# A nanobody against a Gluconobacter Hint domain

The target is a Hedgehog/Intein (Hint) domain-containing protein from Gluconobacter.

Target sequence: MAATTITVGDVVKWRGSLHVIAEIQSGNAALCPVFPTRTIRHRADILIEFPDTLHLGLVDGALIRCEPFVFHNACKLTKDGSLSPALLCRMRRAIEREMDARRVEAGVAKYLVR

Starting nanobody, numbered sequentially along the chain: QVQLAESGGGLVQAGGSLRLSCAASGRGINLGDMGWFRQAPGKERDFVAGIDRDGRLRYYADSVKGRFTITRDNYKNTLYLQMDSLKPEDTAVYYCKGVGIPGSPSDTKTVWGQGTLVTVSS

Here is the predicted structure of the unmutated complex.
Amino acid sequence: MAATTITVGDVVKWRGSLHVIAEIQSGNAALCPVFPTRTIRHRADILIEFPDTLHLGLVDGALIRCEPFVFHNACKLTKDGSLSPALLCRMRRAIEREMDARRVEAGVAKYLVR
Amino acid sequence: QVQLAESGGGLVQAGGSLRLSCAASGRGINLGDMGWFRQAPGKERDFVAGIDRDGRLRYYADSVKGRFTITRDNYKNTLYLQMDSLKPEDTAVYYCKGVGIPGSPSDTKTVWGQGTLVTVSS
């Protein structure tokens, strides 16, 4: 059977790095990268904390950068775990905040550009 | 390679207590977060309790809060689960899980034990 088993909140591995599926649409996925660091370097970073670190096998802690990018051909992704409902909720809220901020910034930039 | 071995399971009457142990062995033992999971017949494996690397943070499934206590002894590389006020619903095979160490030549970031059976009779 060739049916996909992935869904929103699943963790997948791509090019040696973990990613979280934020959305699936029309055979594509929106992915948020997971970085193996506790050092926040982006406003959309949220820390993955215990007990999710236990469930996902993350030794040194990690963060999700809630800035999704489109991955084409989502059927090629395979599940490597799933977020807890609480962490999934936190990720979705962080994505919404980032998208809202970008909309405001785009509006401001439009008025300032010559 | 690190191996986990559970012990302390058995048959106990409802209201009784058991203490499970999970001993880590092998070359270069250095485990991070650890936890206990259980699987009742015909059901999926469920989370029971977890403890972080330093033993400072503990997390319990709602069904066991106030009855079970997770601890770890990092000198002995051993994880414990004290189970008090046992109920027939606690009957399951109990599994120990550990998260592997960065830079360790482990096949996985996750290590599981073989399990120990706990049966709680009414």
């Amino acid at each position: 059977m060739a049916a996909t088993t992935i869904t929103v909140g699943d963790v997948v591995k791509w090019r040696g790095s973990l990613h979280v599926i934020a959305e699936i649409q029309s055979g594509n996925a929106a992915l948020c990268p997971v970085f193996p660091t506790r050092t926040i370097r982006h406003r959309a970073d949220i820390l993955i904390e215990f007990p999710d670190t236990l469930h996902l096998g993350l030794v040194d802690g990690a963060l999700i950068r809630c800035e999704p990018f489109v991955f084409h051909n989502a059927c090629k992704l395979t599940k490597d775990g799933s977020l807890s409902p609480a962490l999934l909720c936190r990720m979705r809220r962080a994505i919404e905040r980032e998208m809202d901020a970008r909309r405001v910034e785009a509006g401001v930039a439009k008025y300032l550009v010559r | 390679q690190v191996q986990l071995a559970e012990s302390g399971g058995g048959l106990v009457q409802a209201g009784g207590s058991l203490r499970l142990s999970c001993a880590a062995s092998g070359r270069g033992i250095n485990l991070g977060d650890m936890g206990w999971f259980r699987q009742a017949p015909g059901k999926e494996r469920d989370f029971v309790a977890g403890i972080d690397r330093d033993g400072r943070l503990r997390y319990y499934a709602d069904s066991v809060k106030g009855r079970f206590t997770i601890t770890r002894d990092n000198y002995k590389n051993t994880l414990y689960l004290q189970m008090d006020s046992l109920k027939p619903e606690d009957t399951a095979v109990y599994y120990c899980k550990g998260v592997g160490i960065p830079g360790s030549p482990s096949d996985t970031k996750t290590v599981w034990g073989q399990g120990t059976l706990v049966t709680v009779s009414s």

All structures and effects described here come from computed predictions, not measurements.

1. The first round combines G50→Y in the binder's CDR2 with G100→E in CDR3. Following these mutations, predicted binding is sharply reduced. In the starting design, G50 grazes target F50 and L54, and G100 grazes target V59. The variant cannot be placed reliably on the target. An aromatic ring or a charge may be hard to fit where glycine lies so close, but the two effects cannot be separated here.

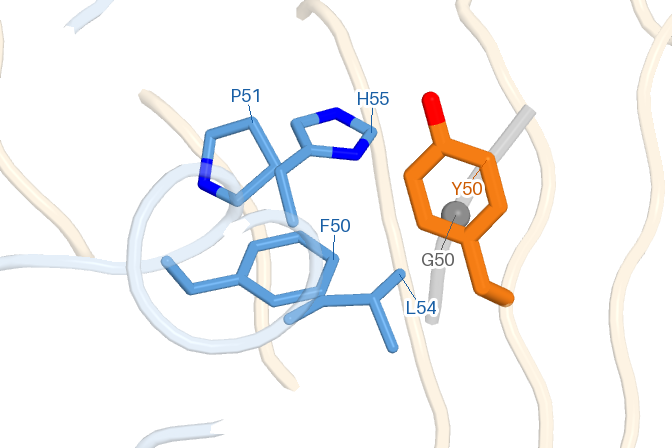
G50→Y near target F50, P51, L54 and H55, with the old side chain gray, the new one orange and target residues blue. Each close-up shows one of several predicted models, with close polar atoms joined by dashes; the text follows the consensus of the predictions, so the two can differ.

2. The likely result of D52→S, in CDR2, is unchanged binding. Serine rests against target F50 as aspartate does, suggesting that this contact has no need of a charge. Binder F37 loses touch with target H55 at no evident cost. The starting design remains the parent sequence.

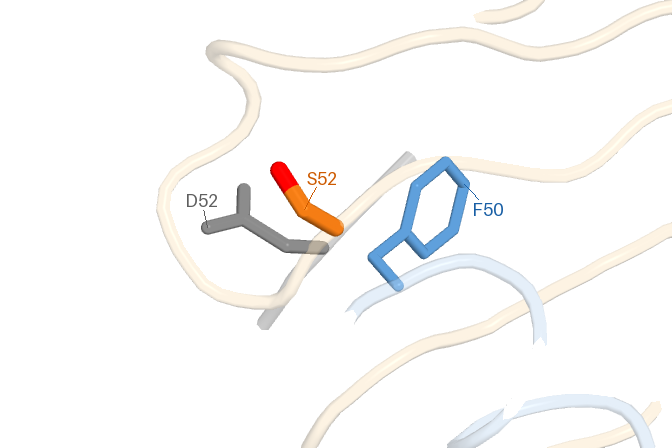
D52→S beside target F50.

3. Carrying D33→L in CDR1 and Y59→W in CDR2, the nanobody is predicted to bind far more weakly than the parent sequence. Binder D33 lies against target F50 and L54 and hydrogen-bonds to target T53, while binder Y59 covers target F50 and P51. No dependable binding mode emerges for the variant. Both replacements add bulk around the same phenylalanine, and leucine cannot keep the side-chain hydrogen bond, so either could be responsible.

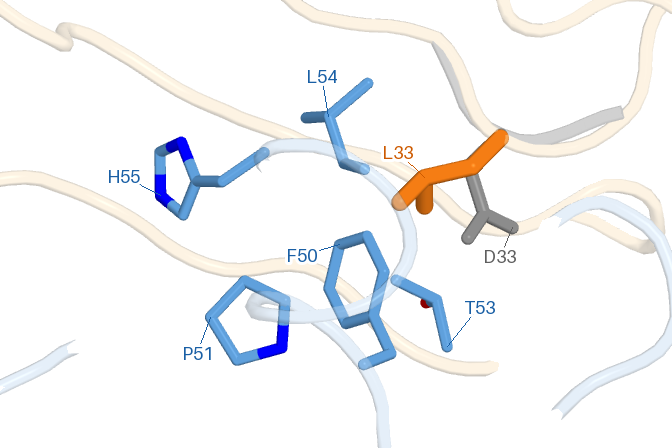
D33→L laid onto the parent's pose, with target F50, P51, T53, L54 and H55.

4. In the presence of T108→V, in CDR3, modelled binding appears enhanced. Threonine has no persistent contact, whereas valine, similar in shape but with a methyl in place of the hydroxyl, meets target L58 and V59. Binder K97 also settles against target L54, while binder F37 leaves target H55 and binder V99 leaves target V59. The gain plausibly comes from seating this part of CDR3 against a nonpolar target loop. The variant becomes the parent sequence.

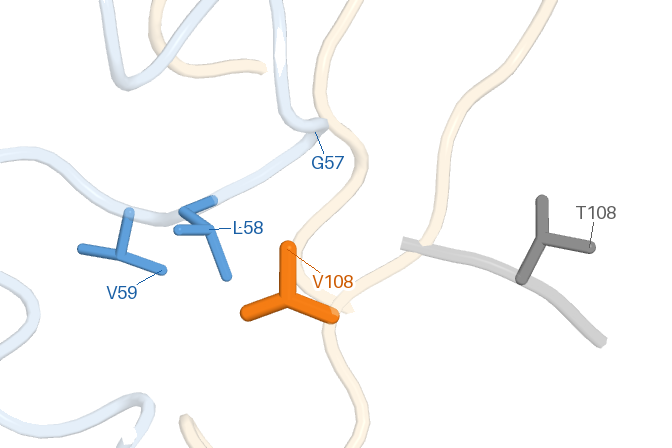
T108→V with target G57, L58 and V59, the old binder laid onto the new pose.

5. For G35→D, in CDR1, the prediction is much weaker binding than that of the parent sequence. Binder G35 makes only a glancing contact with target L54, and with aspartate there the model finds no convincing complex. A carboxylate may be both too large and too polar for a place so near a leucine.

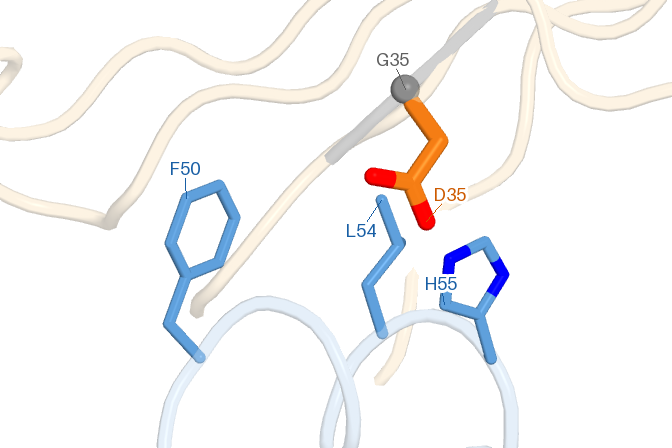
G35→D laid onto the parent's pose, with target F50, L54 and H55.

6. Following G35→V, predicted binding is greatly reduced. The light contact between binder G35 and target L54 again gives way to an uncertain placement. Since a nonpolar side chain fails as the charged one does, the likelier explanation is lack of room, or a backbone that depends on glycine.

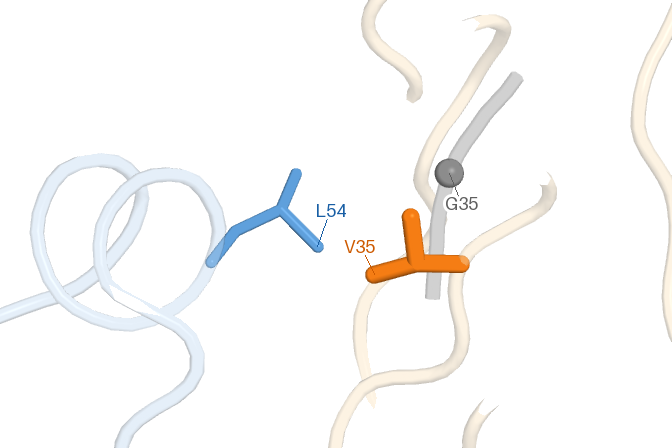
G35→V beside target L54.

7. Together, D33→P in CDR1 and D54→S in CDR2 are expected to strengthen binding. Proline gives up the hydrogen bond to target T53 but nestles among target F50, T53, L54 and V59. Binder V99 shifts from target L54 to target V59, and binder position 54 has no lasting contact before or after. The contacts point to proline, whose compact ring suits a largely nonpolar patch, although this round does not isolate it. Both mutations enter the parent sequence.

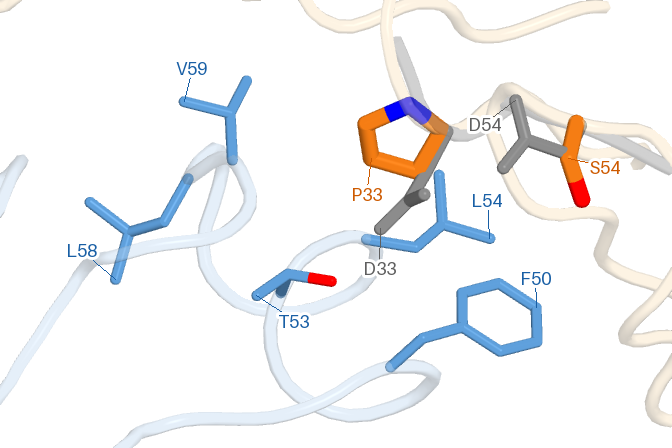
D33→P and D54→S, with target F50, T53, L54, L58 and V59.

8. Carrying P105→T in CDR3, the nanobody is predicted to bind about as well as the parent sequence. Proline leans on target T37, and threonine forms no regular contact. That peripheral interaction seems to contribute little. The parent keeps P105.

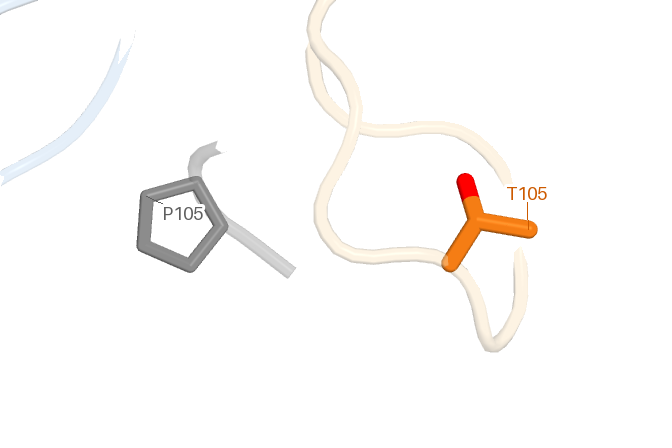
P105→T, with the old binder laid onto the new pose and no target residue close enough to draw.

9. In the presence of P33→L, in CDR1, modelled binding appears greatly diminished. Leucine still touches target F50, T53 and L54 but loses proline's contact with target V59. Binder D52 also parts from target F50, and binder V99 from target V59. Nonpolar character alone is evidently insufficient: the longer side chain may hold its neighbours off the surface, or the loop may miss proline's rigidity.

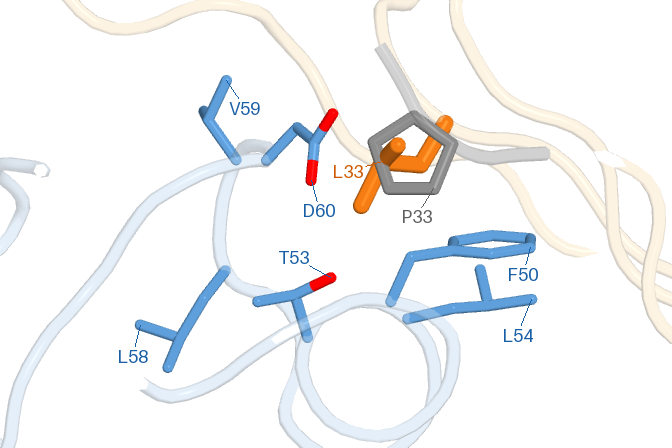
P33→L with target F50, T53, L54, L58, V59 and D60.

10. For V108→T, which restores the original CDR3 residue, the prediction is essentially unchanged binding. In the current parent, valine touches target V59. Threonine now keeps that contact and adds a hydrogen bond to the backbone of target G57, neither of which it made in the starting design. This qualifies round 4: with the intervening mutations present, either of these small branched residues seems able to reach the target loop. V108 stays.

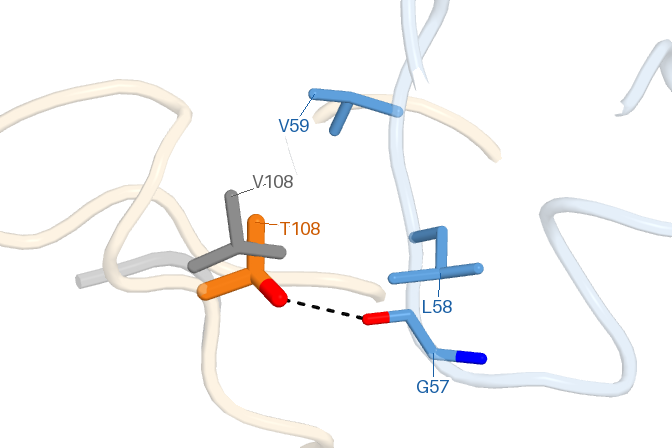
V108→T with target G57, L58 and V59.

11. Following G100→E and D107→N, both in CDR3, predicted binding is about the same. Neither position engages the target consistently, before or after, and the parent is retained. Tolerance of E100 makes G50→Y the likelier cause of the loss in round 1, although the surrounding sequence differs.

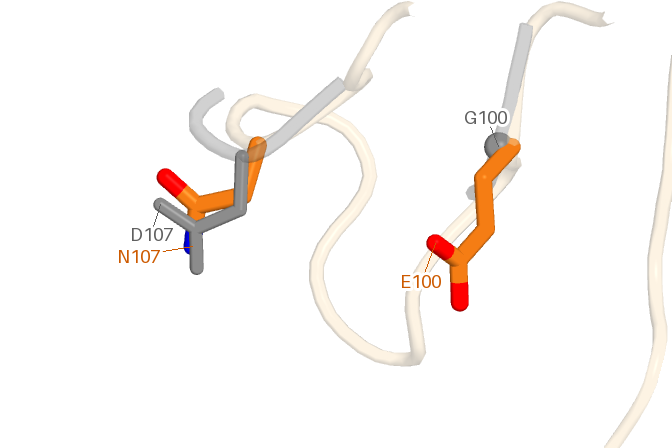
G100→E and D107→N, with no target residue close enough to draw.

12. The CDR2 pair D52→S and R58→T is expected to leave binding much as it is. Serine again preserves the contact with target F50, and binder position 58 only skims that ring as either arginine or threonine. Removing both charges seems to matter little beside an uncharged aromatic group. Neither mutation is kept.

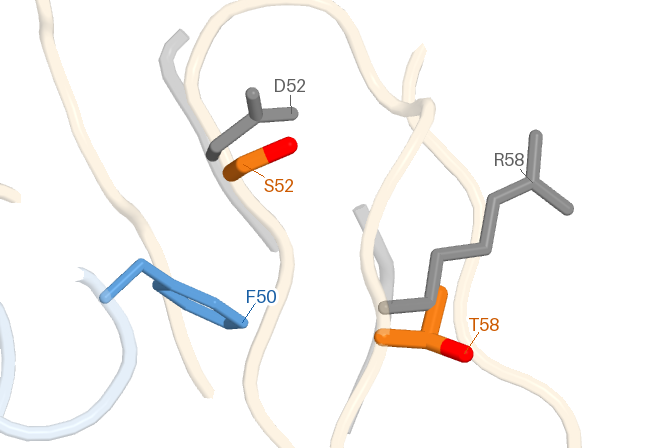
D52→S and R58→T beside target F50.

13. Carrying K97→F and P105→W in CDR3, the nanobody is predicted to be a far weaker binder than the parent sequence. Binder K97 lies along target L54 and hydrogen-bonds to its backbone, whereas phenylalanine retains only the nonpolar contact. Tryptophan loses proline's contact with target T37, and a new one between binder T110 and target G57 does not compensate. Because the T37 contact is dispensable in round 8, suspicion falls on the missing hydrogen bond, though tryptophan's bulk could also contribute.

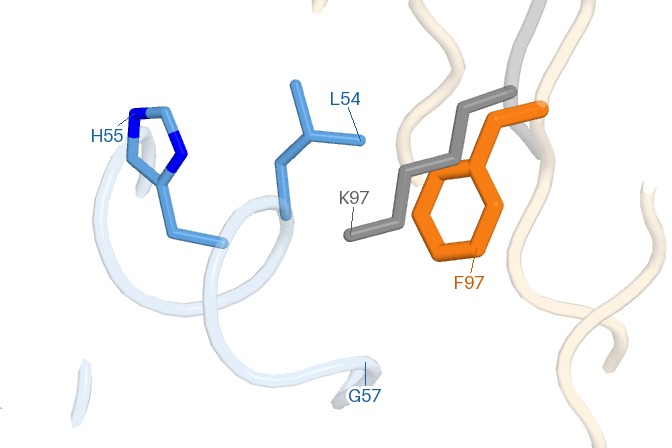
K97→F with target L54, H55 and G57.

14. In the presence of I51→V, in CDR2, modelled binding appears unaffected. Both residues make only marginal contact with target F50, so shortening the side chain by a carbon probably alters little at the interface. The parent keeps I51.

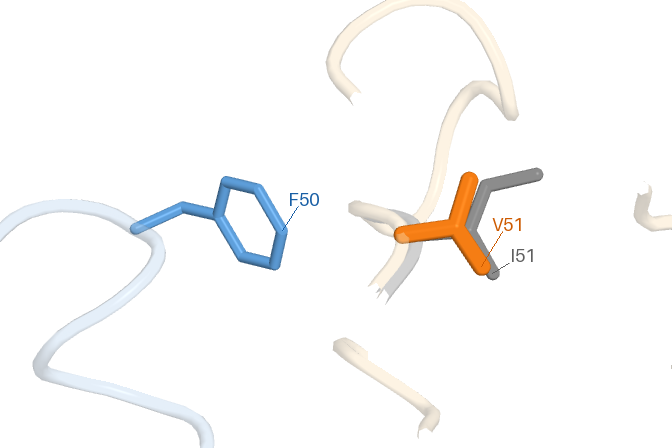
I51→V near target F50.

15. For P33→D in CDR1 together with D52→S in CDR2, the prediction is weaker binding than that of the parent sequence. Aspartate touches target F50 and L54 and regains the hydrogen bond to target T53, but it lies near the like charge of target D60. Neither it nor binder V99 now reaches target V59. S52 still meets target F50 and is neutral in earlier rounds, so position 33 probably accounts for the decline. With S54 still present, this also supports proline as the source of the gain in round 7.

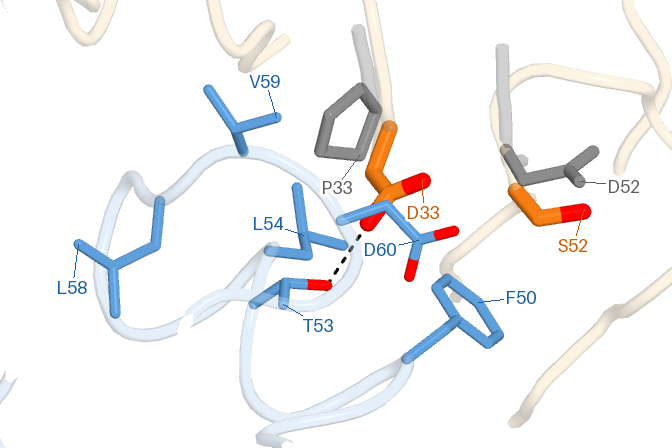
P33→D and D52→S, with target F50, T53, L54, L58, V59 and D60.

16. Following P33→I, in CDR1, predicted binding falls steeply. Proline's fit among target F50, T53, L54 and V59 is replaced by a complex that cannot be modelled with confidence. Both isoleucine and leucine fare worse than the smaller, charged aspartate, suggesting that size and backbone shape count for more here than hydrophobicity.

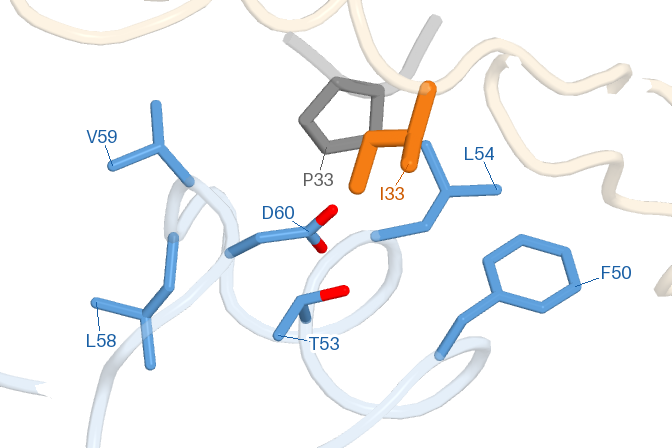
P33→I with target F50, T53, L54, L58, V59 and D60.

17. The CDR3 mutations V99→M and V108→S are expected to weaken binding greatly. Binder V99 spans target G57, L58 and V59, and methionine loses the L58 contact. Serine hydrogen-bonds to the backbone of target G57, as threonine does in round 10, but leaves target V59. Both mutations remove a short branched side chain, which may be the shape this loop accommodates best. Their separate shares of the loss are unknown.

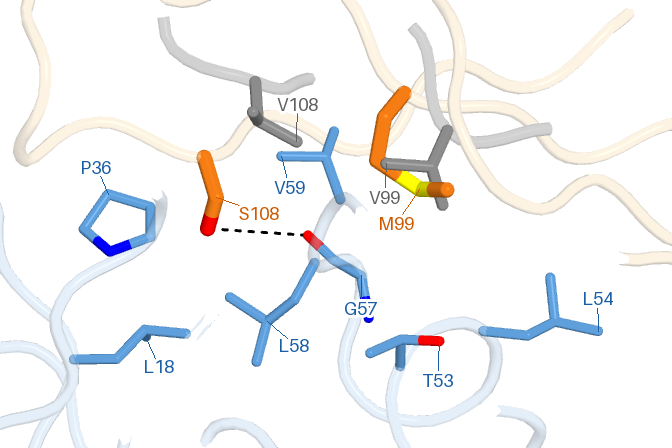
V99→M and V108→S, with target L18, P36, T53, L54, G57, L58 and V59.

The best design overall is the parent sequence established in round 7, carrying D33→P, D54→S and T108→V. It is predicted to bind far better than the starting nanobody, with moderate confidence in the modelled interface.

Final sequence: QVQLAESGGGLVQAGGSLRLSCAASGRGINLGPMGWFRQAPGKERDFVAGIDRSGRLRYYADSVKGRFTITRDNYKNTLYLQMDSLKPEDTAVYYCKGVGIPGSPSDVKTVWGQGTLVTVSS

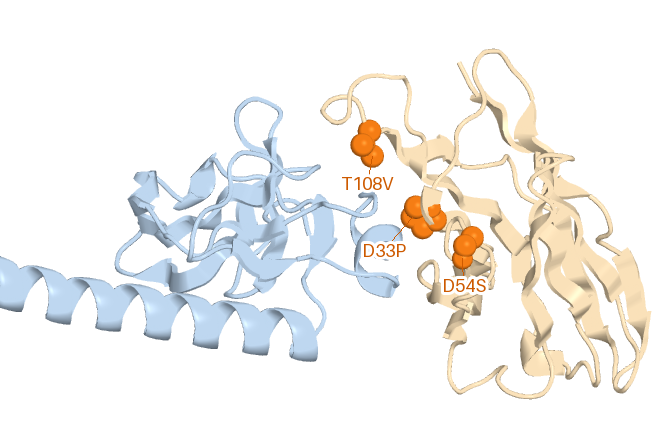
The final complex, with the target pale blue, the binder pale orange and the side chains that differ from the start as orange spheres.

The predictions favor a close, mostly nonpolar fit over target F50, the helical residues P51, T53, L54 and H55, and the loop from G57 to V59. Binder position 33 does best as proline, which bridges the helix and target V59. On the binder's CDR3, they favor lysine at 97 for its hydrogen bond to the target backbone, valine at 99, and valine or threonine at 108, although the evidence for 97 and 99 comes from paired mutations. Binder L57 and Y59 help cover target F50, binder F47 meets target H55, and binder I101 adds to the cover of target V59, but none of these is tested alone. Binder positions 51, 52, 58, 100, 105 and 107 tolerate certain substitutions without predicted gain.

The predictions disfavor leucine or isoleucine at binder position 33 and, less strongly, aspartate there, near target D60. They also argue for keeping glycine at binder position 35 and probably at 50. Across this surface, compact side chains that preserve the fit are favored over added bulk.